Student: A lone tryptophan sits among helices rich in arginine at this site on a 4'-phosphopantetheinyl transferase domain-containing protein from Tremellales.

The target: MLLGIGIDILSLSRFEGVIARRGFQVVAKRICCARELDEFGALRDDPGLRIRYLSGRWAIKEAAYKSLYPHVRTTFRSFDLRKSKGSGQPKLHLIGHTTSKPEQSHGDGDSNIDVEEVDLVASLSHDAGVVVGVVIAQRRG

The starting 64-residue minibinder: MSEIEKIIKQLKFAIVMLIVELYFKKNGYDDLDAFFDDDDDEAYFYYRRRQYEYIYRIFQRRMQ

Computed backbone of the complex, before any changes:
Amino acid sequence: MLLGIGIDILSLSRFEGVIARRGFQVVAKRICCARELDEFGALRDDPGLRIRYLSGRWAIKEAAYKSLYPHVRTTFRSFDLRKSKGSGQPKLHLIGHTTSKPEQSHGDGDSNIDVEEVDLVASLSHDAGVVVGVVIAQRRG
Amino acid sequence: MSEIEKIIKQLKFAIVMLIVELYFKKNGYDDLDAFFDDDDDEAYFYYRRRQYEYIYRIFQRRMQ
Repeated sequence: MLLGIGIDILSLSRFEGVIARRGFQVVAKRICCARELDEFGALRDDPGLRIRYLSGRWAIKEAAYKSLYPHVRTTFRSFDLRKSKGSGQPKLHLIGHTTSKPEQSHGDGDSNIDVEEVDLVASLSHDAGVVVGVVIAQRRG
Repeated sequence: MSEIEKIIKQLKFAIVMLIVELYFKKNGYDDLDAFFDDDDDEAYFYYRRRQYEYIYRIFQRRMQ
């Protein structure tokens, strides 16, 4: 069952500005889940590689959030972007969701959706100083 | 509603939201700075949900 489709477009120059002002570690901690933060820390000391890692995750996780509206409440750290061993194709995993206390019922939709019931199909593209993320959210069975 | 109609509706909404966001960015709103200025992730996404709810309701009425 289709839950939603999300699209996000990110300016690399604006994102680089955030990195320059706040530093890689501060930005990584706000975007990455624990596994991704470990992976980020193991990357080569290459600013381009690090920017690409973080900017891609911003774009894809914004798109993922949009694809799950209004059915599942998430933050950036609710998602883990992994590579498939077989194809190397990116696979986005929903590893948790947040329960906001102030307005839990407004726009929530199906609040009993389990994280294991959610399948996220994701695509990421980089070109011309822009990062584009597209996510399709589907409910299994 | 057919599965194809559901997909088209979701794609239209995704495009509308993208256009609205691009319009706000062009007019000086910067969600990147807003996110990193406040370390409360849930507050950021709560505000985003309210924005989406408003636009979604308008979109639903226009599609009648």

How should I read the binder's mutations?

Tutor: Each step alters the reference, the best design so far. All structures and binding effects are computed, and only experiments could confirm them.

Student: Take p.Glu21Ile/p.Asp41Glu. Glu21 forms a salt bridge with target Lys66, and Asp41 with target Arg30 and Arg77. What happens?

Tutor: The pair is predicted to diminish binding and is dropped. No reliable placement of the binder emerges, so contacts cannot say why.

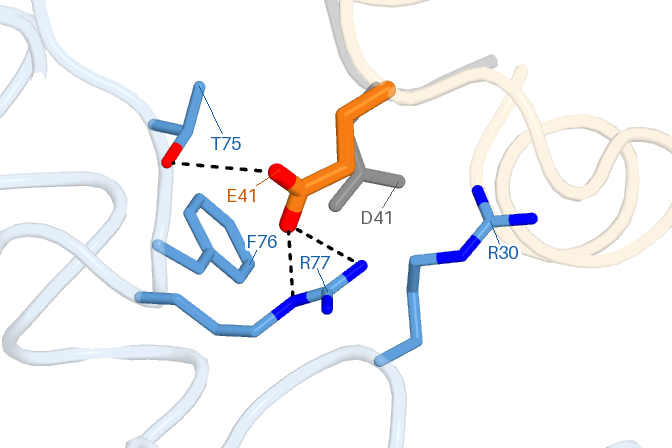
Binder p.Asp41Glu, old side chain gray and new orange, with target Arg30, Thr75, Phe76 and Arg77 in blue. Here and below, any dashes link polar atoms that lie close in one sampled model; some don't hold up in repeat predictions, and the text doesn't count them.

Student: And p.Leu18Ile/p.Tyr56Phe? Leu18 rests on target Ile7 and Ile9, while Tyr56 has no consistent partner.

Tutor: Predicted binding is about the same, so the reference stays. Ile18 keeps both contacts and adds target Asp8, suggesting this strand accepts either aliphatic shape.

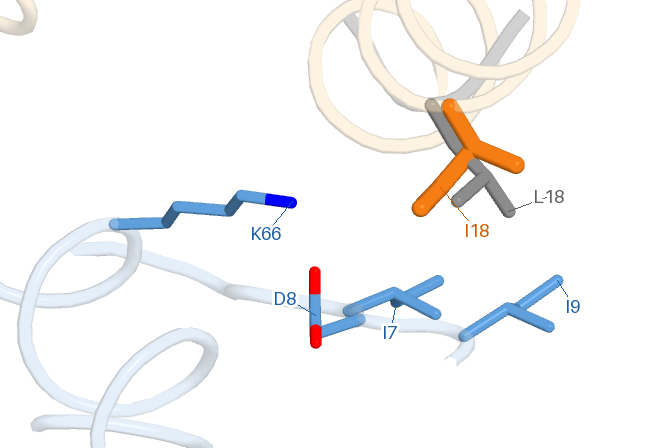
Binder p.Leu18Ile with target Ile7, Asp8, Ile9 and Lys66.

Student: What about p.Gln10Val/p.Phe36Glu/p.Asp41Lys? Gln10 lies along the target's first strand, Phe36 nestles against target Val18, Val27, Ile31 and Trp58, and Asp41 pairs with arginines.

Tutor: This is predicted to diminish binding greatly, leaving no trustworthy pose. Burying a carboxylate and pointing lysine at arginines could both be costly.

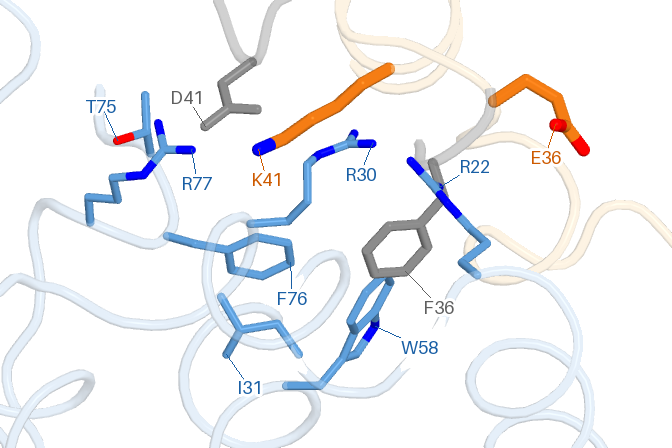
Binder p.Phe36Glu/p.Asp41Lys with target Arg30, Ile31, Trp58 and Arg77.

Student: Consider p.Arg48Gln/p.Tyr52Phe. Arg48 bridges to target Glu62 and touches Tyr65, while Tyr52 leans on target Lys66 and Tyr69.

Tutor: Modelled binding hardly moves, and the reference stands. Gln48 disengages, while Phe52 adds target Tyr65, perhaps compensating.

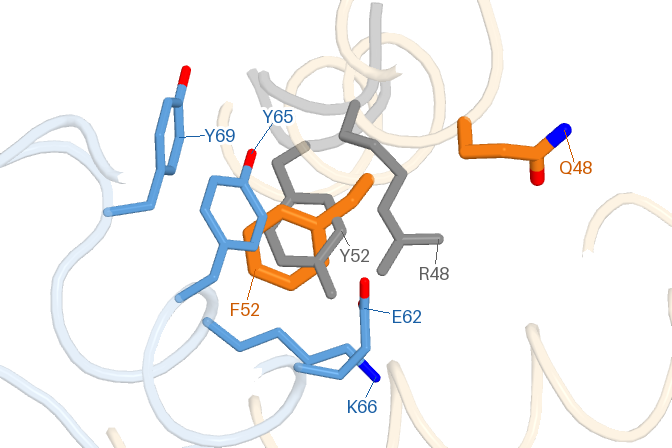
Binder p.Arg48Gln/p.Tyr52Phe with target Glu62, Tyr65, Lys66 and Tyr69.

Student: How does p.Tyr46Arg fare? Tyr46, in the binder's third helix, has no lasting target contact.

Tutor: It is predicted to boost binding and enters the reference. Arg46 has no steady partner either, so the contacts don't explain the gain.

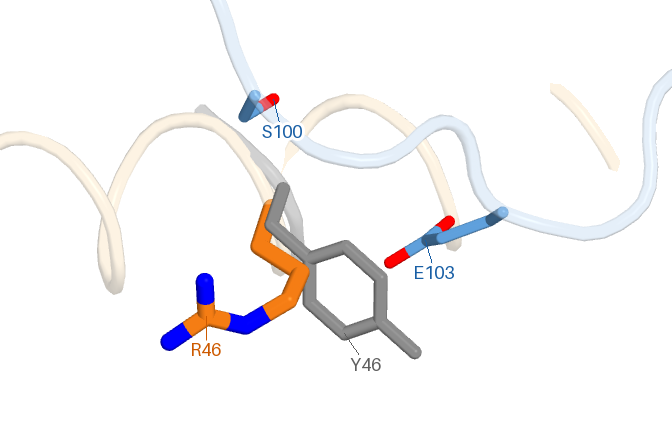
Binder p.Tyr46Arg with target Ser100 and Glu103.

Student: Then p.Ile15Ser/p.Asp30Pro/p.Asp38Glu? Ile15 grazes target Ile7, Asp30 pairs with target Arg14, and Asp38 makes a backbone hydrogen bond to target Arg30.

Tutor: They are predicted to diminish binding and are discarded. Ser15 makes no steady contact and Glu38 keeps the bond. Pro30 forfeits its loop's salt bridge, one plausible cause.

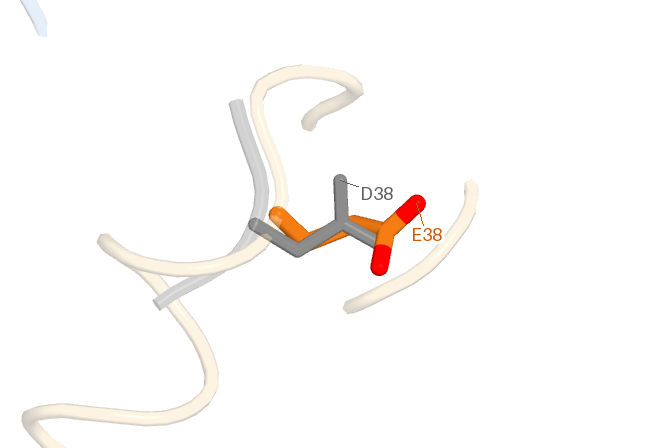
Binder p.Asp38Glu, with no target residue close enough to draw.

Student: What of p.Phe36Leu alone? From the second helix, Phe36 touches target Val18, Val27, Arg30, Ile31 and Trp58.

Tutor: Leucine is predicted to diminish binding, so phenylalanine stays. Leu36 reaches target Arg22, Val27 and Arg30 but misses Val18, Ile31 and Trp58. It seems too small for this hydrophobic pocket.

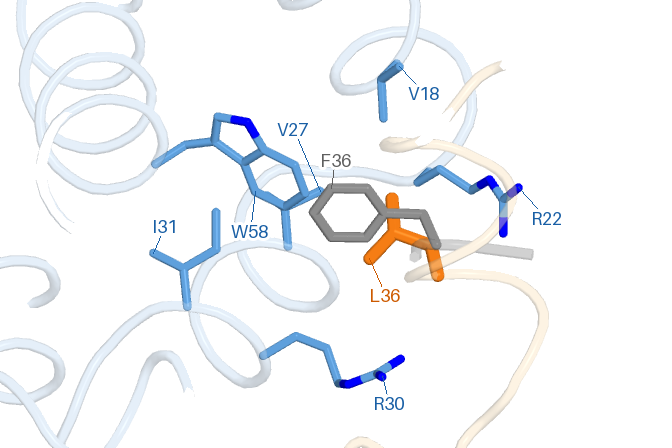
Binder p.Phe36Leu with target Val18, Val27, Ile31 and Trp58.

Student: And p.Asp38Tyr/p.Asp41Ser/p.Arg57Leu? Both aspartates engage target Arg30, Asp41 also reaches target Arg77, and Arg57 has no regular partner.

Tutor: The set is predicted to diminish binding and is left behind. Tyr38 keeps the backbone bond and Leu57 stays unengaged. Ser41 trades salt bridges for a hydrogen bond to target Arg30, probably a poor exchange.

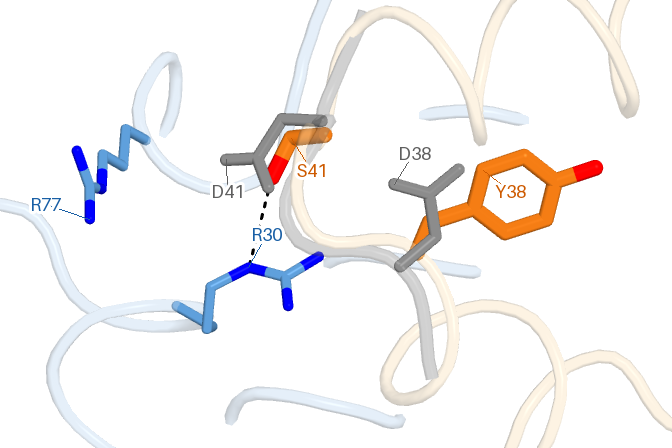
Binder p.Asp38Tyr/p.Asp41Ser with target Arg30 and Arg77.

Student: Next is p.Leu22Asp/p.Lys25Arg, in the first helix. Leu22 lacks a steady contact, and Lys25 hydrogen-bonds to the backbone of target Ile9.

Tutor: Together they are predicted to boost binding, giving a new reference. Asp22 finds no partner, and Arg25 gives up that bond to lie against target Arg14, despite their like charges. Binder Leu11 and Leu18 gain strand contacts, so the helix may sit better.

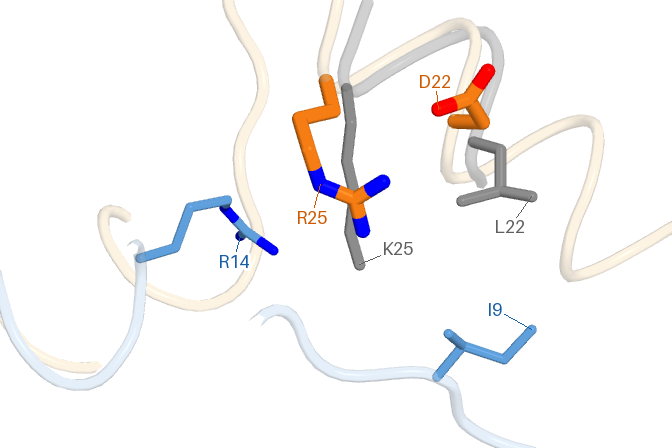
Binder p.Leu22Asp/p.Lys25Arg with target Ile9 and Arg14.

Student: What about p.Leu32Lys/p.Glu42Gly? Leu32 sits among target Leu10, Arg14, Phe15, Val18 and Trp58, while Glu42 brushes target Thr75.

Tutor: That is predicted to diminish binding sharply and is rejected. Lys32 bridges to target Asp8 but loses Arg14, Phe15 and Val18, and Gly42 has no steady contact. The new ion pair probably cannot repay the lost hydrophobic packing.

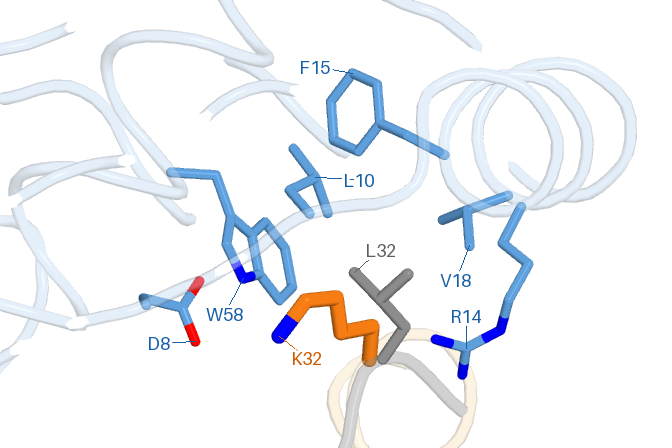
Binder p.Leu32Lys with target Asp8, Leu10, Phe15, Val18 and Trp58.

Student: And p.Ile7Met/p.Glu21Trp/p.Arg25Gln? Binder Ile7 skims target Leu2 and Ile5, Glu21 pairs with target Lys66, and Arg25 meets target Arg14.

Tutor: These are predicted to diminish binding greatly, and none is kept. Met7 settles on target Leu2, but Trp21 finds no partner and Gln25 only grazes target Arg14. The lost salt bridge may contribute.

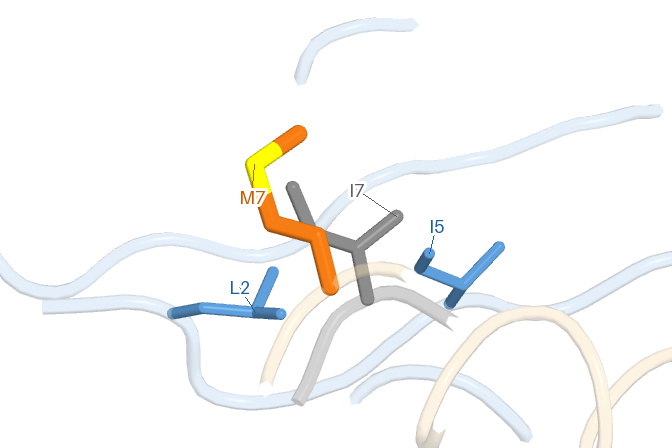
Binder p.Ile7Met with target Leu2 and Ile5.

Student: How about p.Glu21Ile/p.Asp41Glu/p.Arg48Met? The old residues bridge to target Lys66, Arg30 and Glu62, respectively.

Tutor: The reference stays, as the trio is predicted to diminish binding steeply. Ile21 and Met48 scarcely reach those partners, and Glu41 switches to target Arg77. Disturbing several charge pairs together is the likely cost.

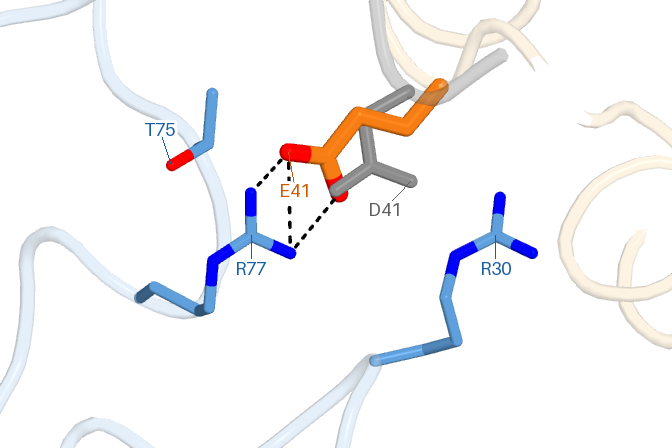
Binder p.Asp41Glu with target Arg30, Thr75 and Arg77.

Student: Then p.Arg48His/p.Arg49Ile? Arg48 pairs with target Glu62, while Arg49 touches target Tyr69 and Arg73 and makes a backbone hydrogen bond to Tyr65.

Tutor: This step is predicted to diminish binding, so both arginines remain. His48 only brushes target Glu62 and Tyr65, and Ile49 rests on both tyrosines without the hydrogen bond. The missing polar contacts may be responsible.

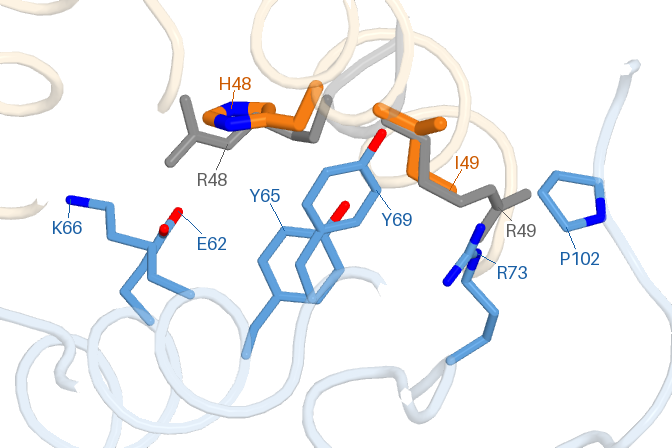
Binder p.Arg48His/p.Arg49Ile with target Glu62, Tyr65, Tyr69 and Arg73.

Student: Consider p.Gln10Glu/p.Asp38Gly. Gln10 lies on target Gly4 and Ile5, and Asp38 has its backbone bond to target Arg30.

Tutor: The pair is predicted to boost binding and is carried forward. Glu10 adds target Leu2, and Gly38 keeps the bond, which needs no side chain. Either the extra packing or a more relaxed loop could help.

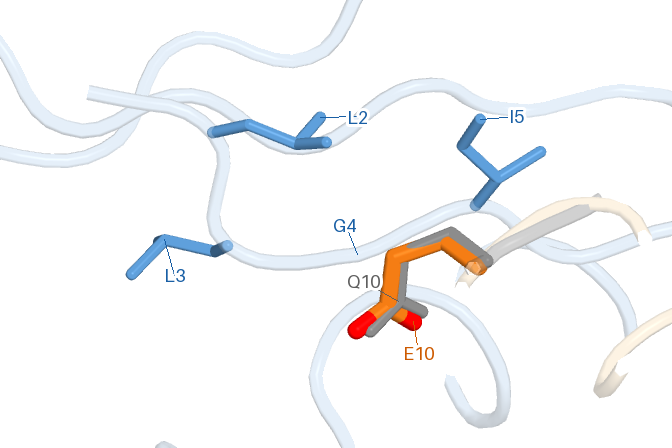
Binder p.Gln10Glu with target Leu2, Leu3, Gly4 and Ile5.

Student: What does p.Phe36Leu do on this reference, where Phe36 still occupies the pocket by target Trp58?

Tutor: Again it is predicted to diminish binding and is dropped. Leu36 misses target Val18, Ile31 and Trp58 as before, supporting the idea that the ring's reach matters.

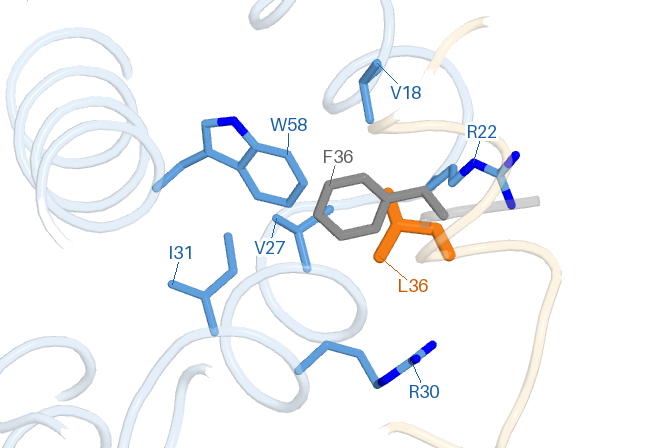
Binder p.Phe36Leu with target Val18, Arg22, Ile31 and Trp58.

Student: And p.Glu21Ile by itself? Glu21 pairs with target Lys66 but also lies near the target's acidic Asp8.

Tutor: It is predicted to diminish binding, so glutamate stays. Ile21 merely grazes target Lys66, suggesting the salt bridge outweighs the nearby repulsion.

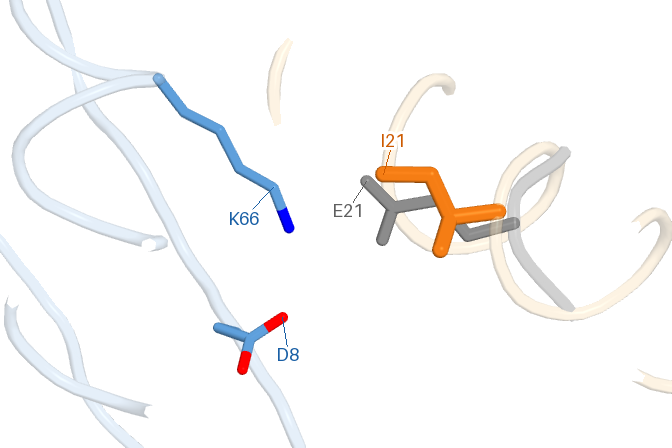
Binder p.Glu21Ile with target Asp8 and Lys66.

Student: What about p.Glu21Trp/p.Asp39Gln/p.Arg48Leu? Glu21 and Arg48 bridge to target Lys66 and Glu62, and Asp39 skims target Arg30 from a loop.

Tutor: The combination is predicted to diminish binding severely and is discarded. Trp21 and Gln39 have no steady partners, and Leu48 retains only target Tyr65. Losing both bridges probably matters.

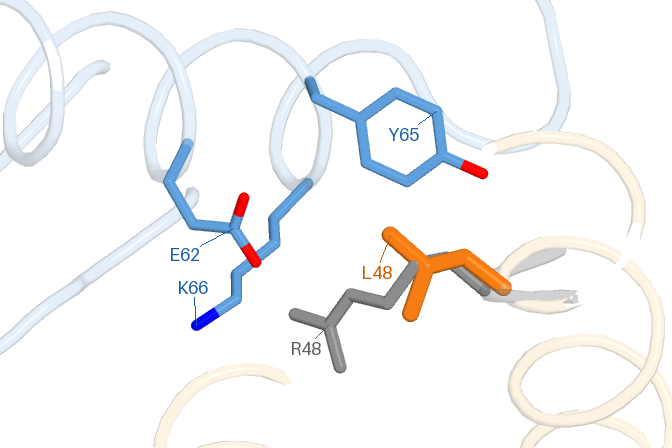
Binder p.Arg48Leu with target Glu62, Tyr65 and Lys66.

Student: And p.Tyr44Phe/p.Tyr52Gln/p.Glu53Asp? Tyr44 hydrogen-bonds to target Glu62, Tyr52 touches target Lys66 and Tyr69, and Glu53 has a backbone bond to that same Tyr69.

Tutor: They are predicted to boost binding and join the reference. Phe44 loses its bond, but Gln52 hydrogen-bonds to target Tyr65 and Asp53 to target Tyr69. Binder Phe13 also gains target Tyr69, and Arg49 target Pro70. A closer fit around the tyrosines seems likely, though no single mutation can be credited.

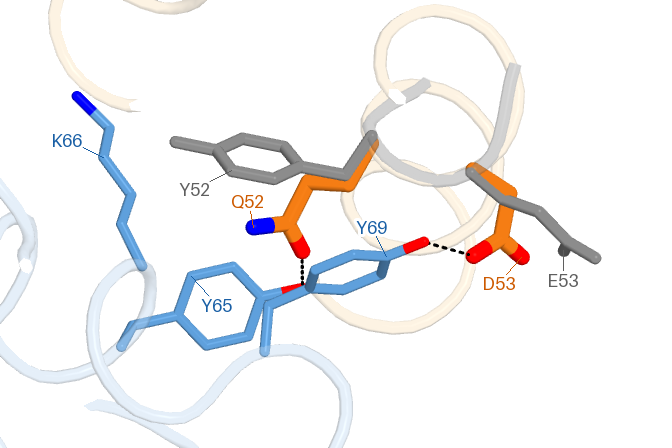
Binder p.Tyr52Gln/p.Glu53Asp with target Tyr65, Lys66 and Tyr69.

Student: Which design is best overall?

Tutor: That one. It carries p.Gln10Glu/p.Leu22Asp/p.Lys25Arg/p.Asp38Gly/p.Tyr44Phe/p.Tyr46Arg/p.Tyr52Gln/p.Glu53Asp, together predicted to boost binding greatly over the start, with a confidently modelled interface.

Its sequence: MSEIEKIIKELKFAIVMLIVEDYFRKNGYDDLDAFFDGDDDEAFFRYRRRQQDYIYRIFQRRMQ

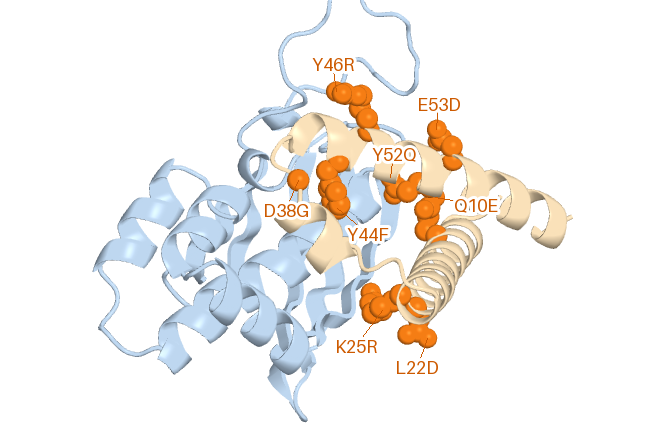
The final complex, target pale blue and binder pale orange, with side chains that differ from the start as orange spheres.

Student: So what does this target want from a binder?

Tutor: The predictions favor a hydrophobic anchor around target Trp58, made of binder Leu32, Phe35 and Phe36, with the full ring at 36. Along the target's first strand, they favor nonpolar packing from binder Leu11, Ala14 and an aliphatic residue at 18.

Around that anchor, they favor complementary charges: Glu21 for target Lys66, Asp30 for target Arg14, and Asp41 for target Arg30. Of these, only Glu21 is tested alone. Arg48 suits target Glu62, though one combination loses it without predicted cost. Near target Tyr65 and Tyr69, hydrogen-bonding residues such as Arg49, Gln52 and Asp53 are favored, and glycine suffices at 38.

They argue against shrinking Phe36 or making position 21 hydrophobic and, from combined mutations, against putting charge at 32 or 36 or removing several salt bridges at once.